Side chain choices in a minibinder for CutC

The target is CutC, a PF03932 family protein from Bacillales.

Target sequence: MSKVEIIVLNEEDAKTAEAYGADRLELVSAMTEGGLTPSYGIIKTVVQSVKIPVMVMVRPHSFSFVYRNDEWVAIREDIKIMKELGAAGIVFGAINNQQKVDFDMLSMVLEEAKGLSVTFHRAIDETNSLEAYQSLCHSSYKVDRILTSGGKPAAHEGLDILKRMIEESQKSANSPTIMPGSGLSANNIEYIHDQLHAAEYHFGSAVRIDGDFSNRINGVEIEKVRKKLVNRY

Starting minibinder: GLRKLTKQDKKEYRELFKKIKKLFKPEEEKYGVKLELKENKDGHFLIIITFKNGSSYFYLVSSIVEDFKDPFEINKHLVTITVESLQ

The predicted pose of the binder on its target:
Amino acid sequence: MSKVEIIVLNEEDAKTAEAYGADRLELVSAMTEGGLTPSYGIIKTVVQSVKIPVMVMVRPHSFSFVYRNDEWVAIREDIKIMKELGAAGIVFGAINNQQKVDFDMLSMVLEEAKGLSVTFHRAIDETNSLEAYQSLCHSSYKVDRILTSGGKPAAHEGLDILKRMIEESQKSANSPTIMPGSGLSANNIEYIHDQLHAAEYHFGSAVRIDGDFSNRINGVEIEKVRKKLVNRY
Amino acid sequence: GLRKLTKQDKKEYRELFKKIKKLFKPEEEKYGVKLELKENKDGHFLIIITFKNGSSYFYLVSSIVEDFKDPFEINKHLVTITVESLQ
């Protein structure tokens, strides 16, 4: 059965998502900015509250995925703290001024994140996403997973590119796992999975009461998602 | 794999959508959104909400029928998601 990753904001979210069968968590703050690095206190309390893997966002601001050299210092120190606090991994993404993967920044992040799992996030969807995917696959700088909507605002709009990425990932054991995200819900995941057969899926607001990040997680929505990922026929 | 829809399923889903469309009409007019029913090439039915900026949500009808008890509850859900997406 495919793995289910849930966006969480705090300890209550994390406990609920684990109790209702999430396989992994992505911990973020400031969702109105698209998700930023959480505070030390939030990271500590969330990581200590669950037994499933917690991936932590490394994203100091929302102005751009192009980072200056002076921004590296904060990114490095955040990664060090996340390792100290017991995060299972980090979520990161960087592009350069030519809208390609920033392998200079990524290589420094991967060196600091040794021992952690790394998800390259939706910065890829601001690029030629298939080209960027292929560059990540052929690079010596390996991430474990790519969170992508196939270069579109939502995963269902990017199905053709997502299918291509998944198909290409199966040609090499060293390829990152493709994790579709953006716009996934209990009411469309059956269709999305029938089209993609992805190993992992990422869910955000659709598992919250009224689809709103300011509201609590509705664990029943996680259960519905898991049930619909089981092959019924 | 998704269960193949029978002719009767498709007839029932079209009639269900007509009810939902009537209920959702005020939101279409108020927010300038468009609610549509689409049959894909594999014969599955999708409900699609398209916003003025071109973005969309979609729902597999068989999944909605499984999860909600009637067209009024389906419409309530769609209205809630539409309003939240416009914030």
């Amino acid at each position: 059965m495919s793995k289910v990753e849930i966006i969480v904001l705090n300890e209550e979210d994390a406990k609920t998502a684990e109790a209702y069968g999430a396989d992994r968590l992505e911990l973020v703050s400031a969702m109105t900015e698209g998700g930023l690095t959480p505070s030390y206190g939030i990271i500590k309390t969330v990581v200590q509250s669950v037994k499933i893997p917690v991936m932590v966002m490394v994203r100091p601001h929302s102005f751009s995925f192009v980072y200056r050299n002076d921004e590296w210092v904060a990114i490095r120190e955040d990664i060090k703290i996340m390792k100290e606090l017991g995060a299972a991994g980090i979520v990161f993404g960087a592009i350069n001024n030519q809208q390609k993967v920033d392998f200079d920044m990524l290589s420094m992040v991967l060196e600091e994140a040794k021992g952690l799992s790394v998800t390259f996030h939706r910065a890829i969807d601001e690029t030629n996403s298939l080209e960027a995917y292929q560059s990540l696959c052929h690079s010596s700088y390996k991430v474990d997973r790519i969170l992508t909507s196939g270069g579109k605002p939502a995963a269902h709009e990017g199905l053709d590119i997502l299918k291509r990425m998944i198909e290409e990932s199966q040609k090499s054991a060293n390829s990152p796992t493709i994790m579709p995200g953006s716009g996934l819900s209990a009411n469309n995941i059956e269709y999305i999975h029938d089209q993609l057969h992805a190993a992992e899926y990422h869910f955000g607001s659709a598992v919250r009461i009224d689809g709103d990040f300011s509201n609590r997680i509705n664990g029943v929505e996680i259960e519905k998602v898991r049930k619909k990922l089981v092959n019924r026929y | 794999g998704l269960r193949k829809l029978t002719k009767q399923d498709k007839k029932e889903y079209r009639e269900l959508f007509k009810k939902i469309k009537k209920l959702f009409k005020p939101e279409e007019e108020k927010y300038g959104v468009k609610l549509e029913l689409k049959e894909n090439k594999d014969g599955h039915f999708l409900i699609i909400i398209t916003f003025k900026n071109g973005s969309s949500y979609f729902y597999l009808v068989s999944s909605i029928v499984e999860d909600f008890k009637d067209p009024f509850e389906i419409n309530k859900h769609l209205v809630t998601i539409t309003v939240e997406s416009l914030q």

All structures and binding changes here reflect a computer model's view of each variant, not measurements.

What does L46N do in the binder's second strand? Its predicted effect is negative. L46 rests against the target's Y191, whereas the candidate with asparagine cannot be placed on the target with confidence. A likely reason is that the tyrosine ring favors a hydrophobic neighbor over a polar amide. The starting design remains the incumbent, the best design so far.

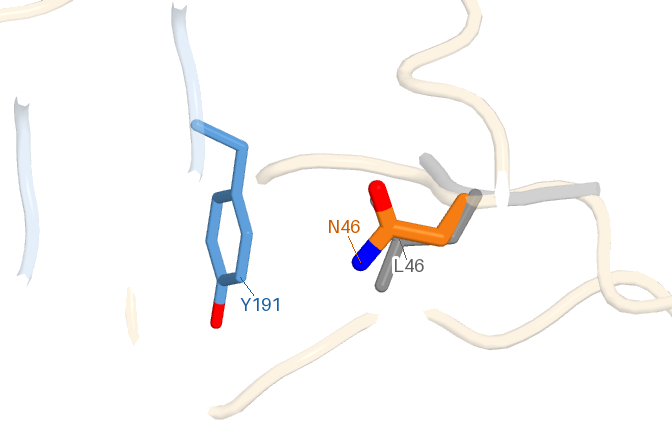
L46N beside target Y191, with the old side chain in gray, the new one in orange and the target in blue. In every panel, a dashed line is a polar contact in that particular model; the text goes by what most predictions agree on, which may be fewer bonds.

How does N40W fare in the first strand? This candidate is predicted to bind worse and is set aside. N40 makes a hydrogen bond to the target's Y191. With tryptophan there is no reliable bound arrangement to inspect, so we can only infer that the large ring fits poorly where a short polar group meets the tyrosine.

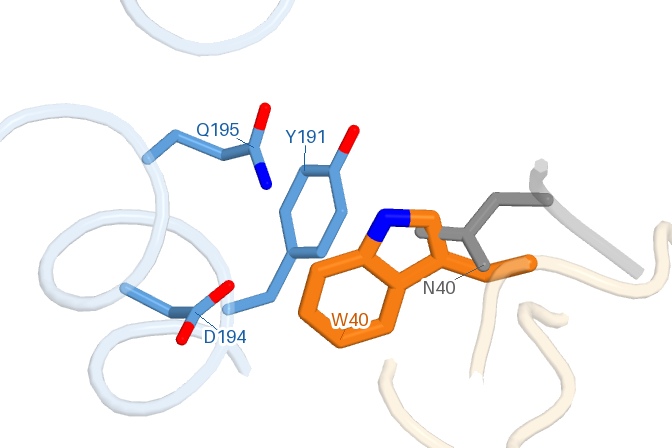
N40W with target residues Y191, D194 and Q195.

What about F58M, in the third strand? The predicted effect is strongly positive, and this candidate becomes the incumbent. Like phenylalanine, methionine nestles against the target's H156, N188, Y191 and I192, and the backbone hydrogen bond to N188 persists. Nearby, binder S56 gains a hydrogen bond to target E157. Since position 58 keeps the same partners, the gain may come from fit: a flexible hydrophobic chain can adapt to a surface in ways a rigid ring cannot.

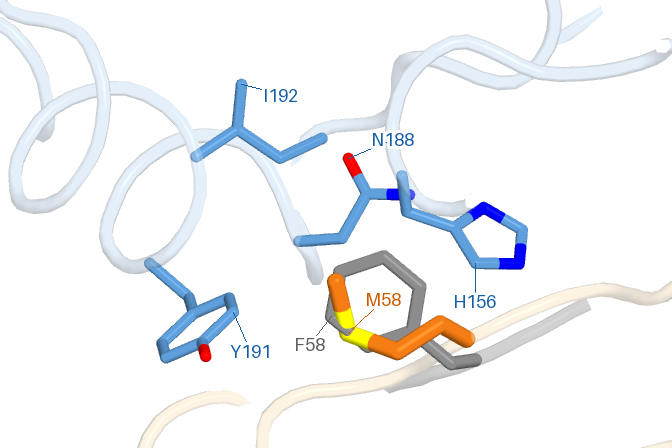
F58M among target residues H156, N188, Y191 and I192.

With M58 in place, what comes of N40D? The candidate is predicted to bind better, so the substitution is carried forward. Aspartate preserves the hydrogen bond to the target's Y191 and also presses against that residue, as binder H44 now does too. Aspartate is about the size of asparagine, but its charged end is a stronger hydrogen bond acceptor. Together with the tryptophan result, this suggests that the site suits a compact acceptor.

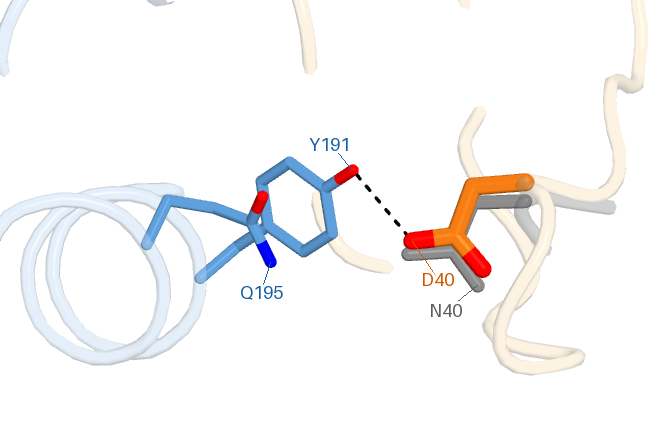
N40D with target residues Y191 and Q195.

Does I64L, in the second helix, make a difference? Its predicted effect is positive, and it joins M58 and D40 in the incumbent. Both isomers lie against the target's N187, but with leucine the neighboring binder residue S63 adds a backbone hydrogen bond to N187. Leucine branches farther from the backbone and generally suits helices better, which may let this stretch settle against the target.

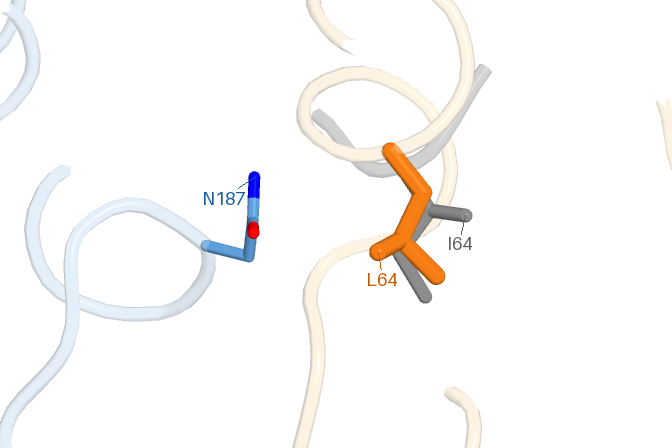
I64L next to target N187.

What happens when E66Q removes a charge from the same helix? Predicted binding is about the same, and the incumbent stays. E66 has mixed surroundings, sitting near the target's negative E190 while forming a salt bridge with its K227. Glutamine only grazes target E190 and K228, and binder L60 loses its contact with E190. Relief from repulsion may roughly cancel the lost attractions.

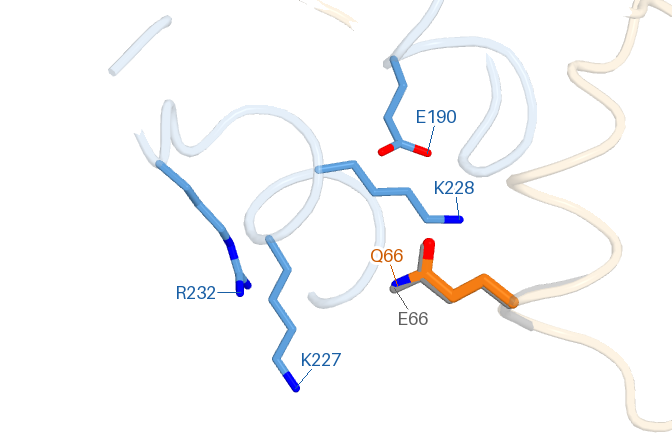
E66Q with target residues E190, K227, K228 and R232.

How does the third helix respond to I81M? The predicted effect is neutral, so I81 is retained. Isoleucine hardly reaches the target's loop residues D210 and G211, while the longer methionine lies against them. The added contact brings no evident benefit, perhaps because an aspartate and a glycine offer little hydrophobic surface to bury.

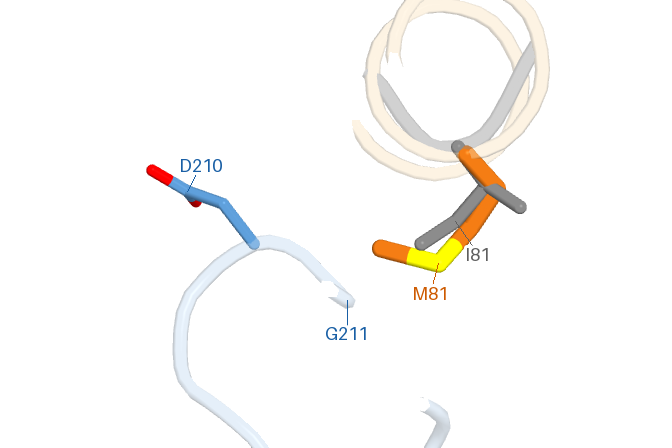
I81M beside target residues D210 and G211.

What does H44N do in the second strand? It leaves predicted binding essentially unchanged and is not adopted. Asparagine leans on the target's Y191 as histidine does, so this contact apparently does not require a ring.

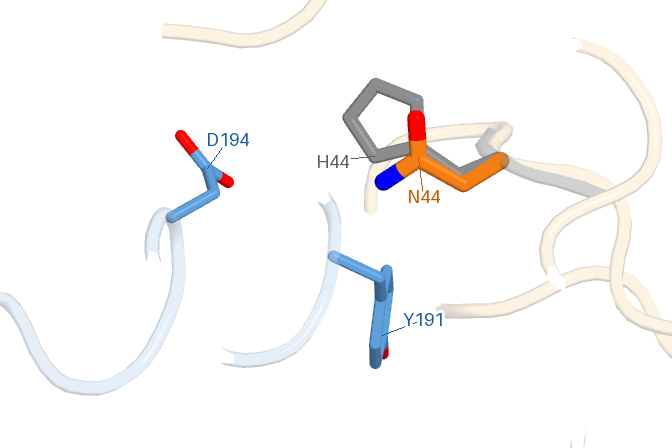
H44N with target residues Y191 and D194.

And reversing a loop charge with D42K? The candidate is predicted to bind about as well as the incumbent, which keeps its place. Aspartate only brushes the target's Q195, and lysine only brushes its D194. Opposite charges might be expected to attract, but no salt bridge forms, which probably explains the indifference.

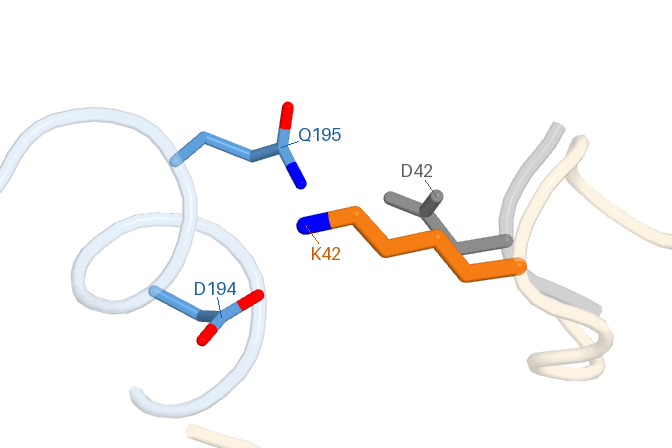
D42K near target residues D194 and Q195.

What follows from L2K, in the loop at the start of the binder? The predicted effect is negative, and leucine stays. L2 lies across the target's E190, Y191 and D194, with a backbone hydrogen bond to D194. Lysine still touches E190 and forms a salt bridge with it, but gives up the rest. An exposed charge pair, which must compete with water, seems a poor exchange for leucine's broader fit along this target helix.

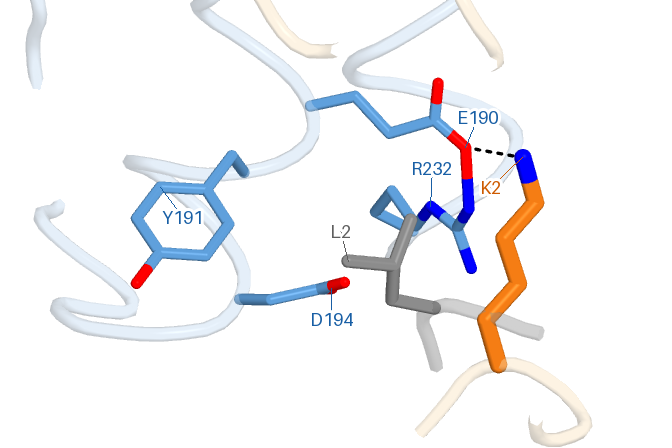
L2K with target residues E190, Y191, D194 and R232.

Back in the second helix, how does E66H compare? Predicted binding holds level, and the incumbent is unchanged. Histidine makes no lasting contact with the target, so both the salt bridge to its K227 and the repulsion from its E190 disappear. As with glutamine, the result suggests that E66 contributes little on balance.

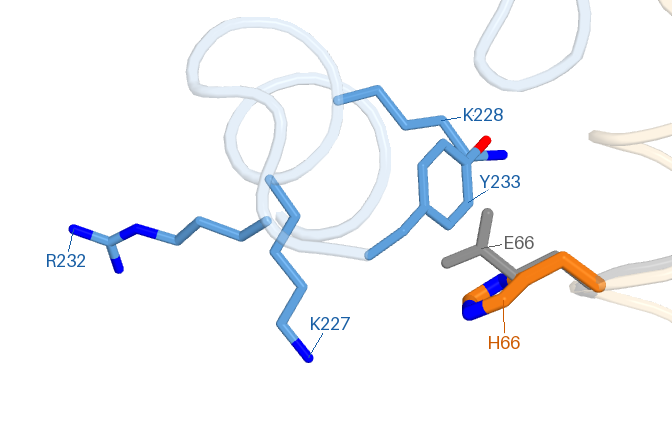
E66H with target residues K227, K228, R232 and Y233.

Does adding a side chain at the binder's tip, with G1M, matter? There is no appreciable predicted effect, and glycine remains. G1 makes only glancing contact with the target's D194 and R232, and methionine merely skims D194. The chain end may be too mobile to hold a larger side chain against the surface.

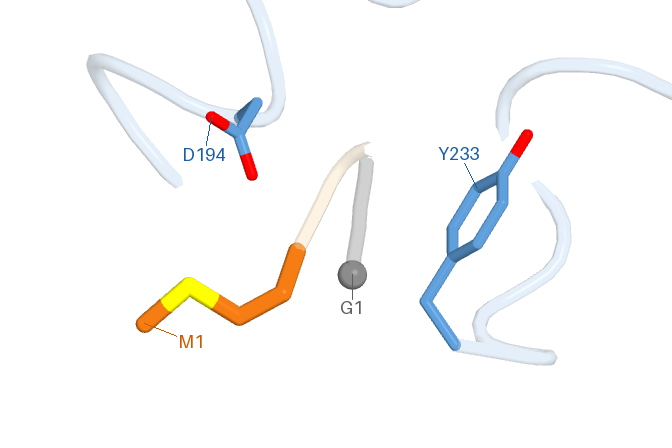
G1M near target residues D194 and Y233.

What if S63A removes a hydroxyl from the second helix? This candidate is predicted to bind far worse and is dropped. S63 hydrogen bonds to the target's A186 backbone, N187 and K228, whereas alanine simply rests against N187.

The changes spread along the binder. D67 loses its hydrogen bond to target N187. L60 loses contact with target E190, and its backbone pairing with N187 goes, although its backbone still finds a hydrogen bond to that residue. Binder Y59 comes against N187, evidently without making up the loss. The serine hydroxyl appears to organize this whole polar network.

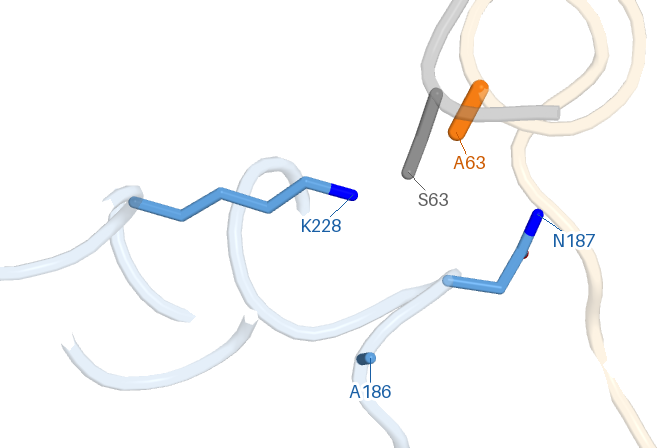
S63A with target residues A186, N187 and K228.

How does a long, charged side chain do at the same position, in S63K? The predicted effect is strongly negative, so serine is kept. Lysine trades the serine's hydrogen bonds for a salt bridge with the target's E190. Binder L60 again swaps its backbone pairing with target N187 for a different hydrogen bond, and binder L2 lets go of target D194. New contacts from binder Y59 to target N187 and binder I81 to target D210 do not compensate. Both replacements point to a need for a small hydrogen bonding group here.

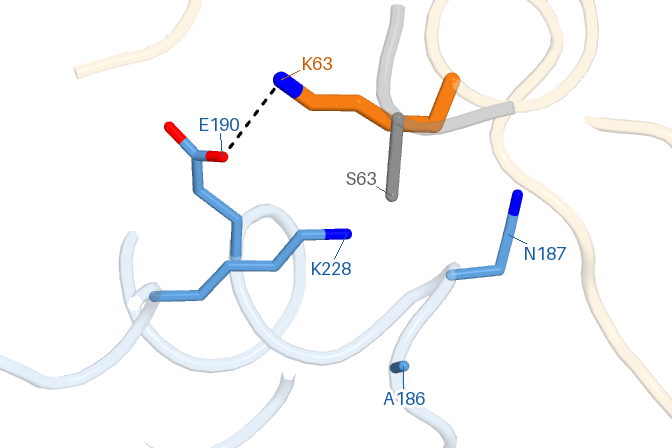
S63K with target residues A186, N187, E190 and K228.

What does G54N bring to the third strand? The predicted effect is neutral, and the substitution is left out. Glycine and asparagine alike scarcely reach the target's E157, so the new amide seems to have no useful partner.

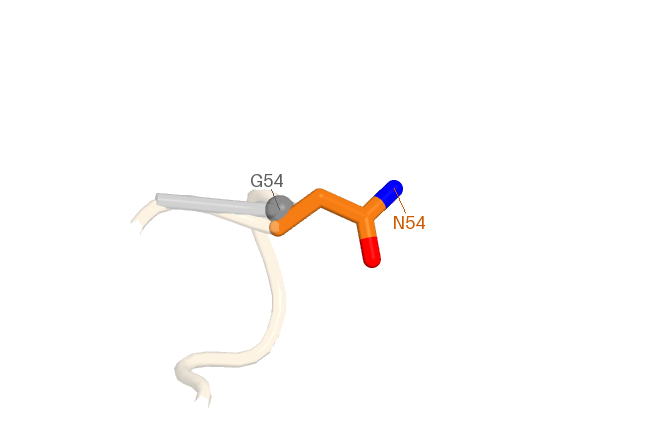
G54N, with no target residue close enough to be drawn.

The best design overall is F58M+N40D+I64L, which is predicted to bind far better than the start and has a confidently modelled interface.

Its sequence: GLRKLTKQDKKEYRELFKKIKKLFKPEEEKYGVKLELKEDKDGHFLIIITFKNGSSYMYLVSSLVEDFKDPFEINKHLVTITVESLQ

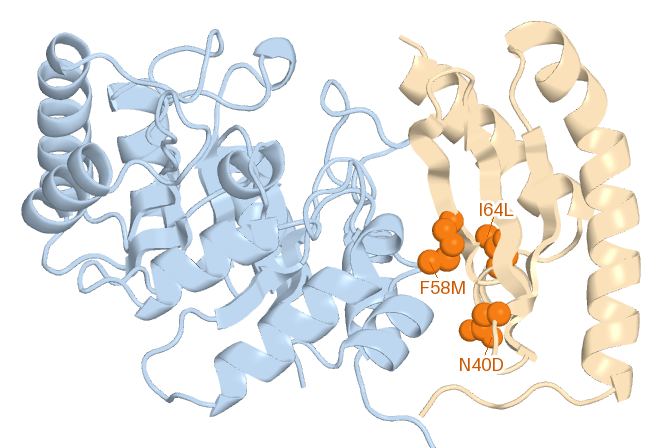
The final complex, with the target in pale blue, the binder in pale orange and the side chains of F58M+N40D+I64L as orange spheres.

The predictions favor a binder that surrounds the target's Y191 and hydrogen bonds to the loop around its N187. Around Y191, that means hydrophobic side chains at binder positions 2, 46, 58 and 60, with methionine much preferred to phenylalanine at 58, and a compact acceptor such as aspartate at 40. Beside this cluster, binder S56 hydrogen bonds to target H156 and E157.

At the target's N187, the predictions favor serine at binder position 63 and leucine at 64. They are accompanied by the backbone pairing of binder L60 and by binder D67, which hydrogen bonds to N187 and forms a salt bridge with target K228. The roles of S56, L60 and D67 rest on modelled contacts alone, since no candidate varies them.

Binder positions 1, 42, 44, 54, 66 and 81 tolerate the substitutions tried but gain nothing from them. The predictions argue against a polar amide at 46, a bulky ring at 40, trading the leucine at 2 for a salt bridge and, above all, giving up the small hydroxyl side chain at 63.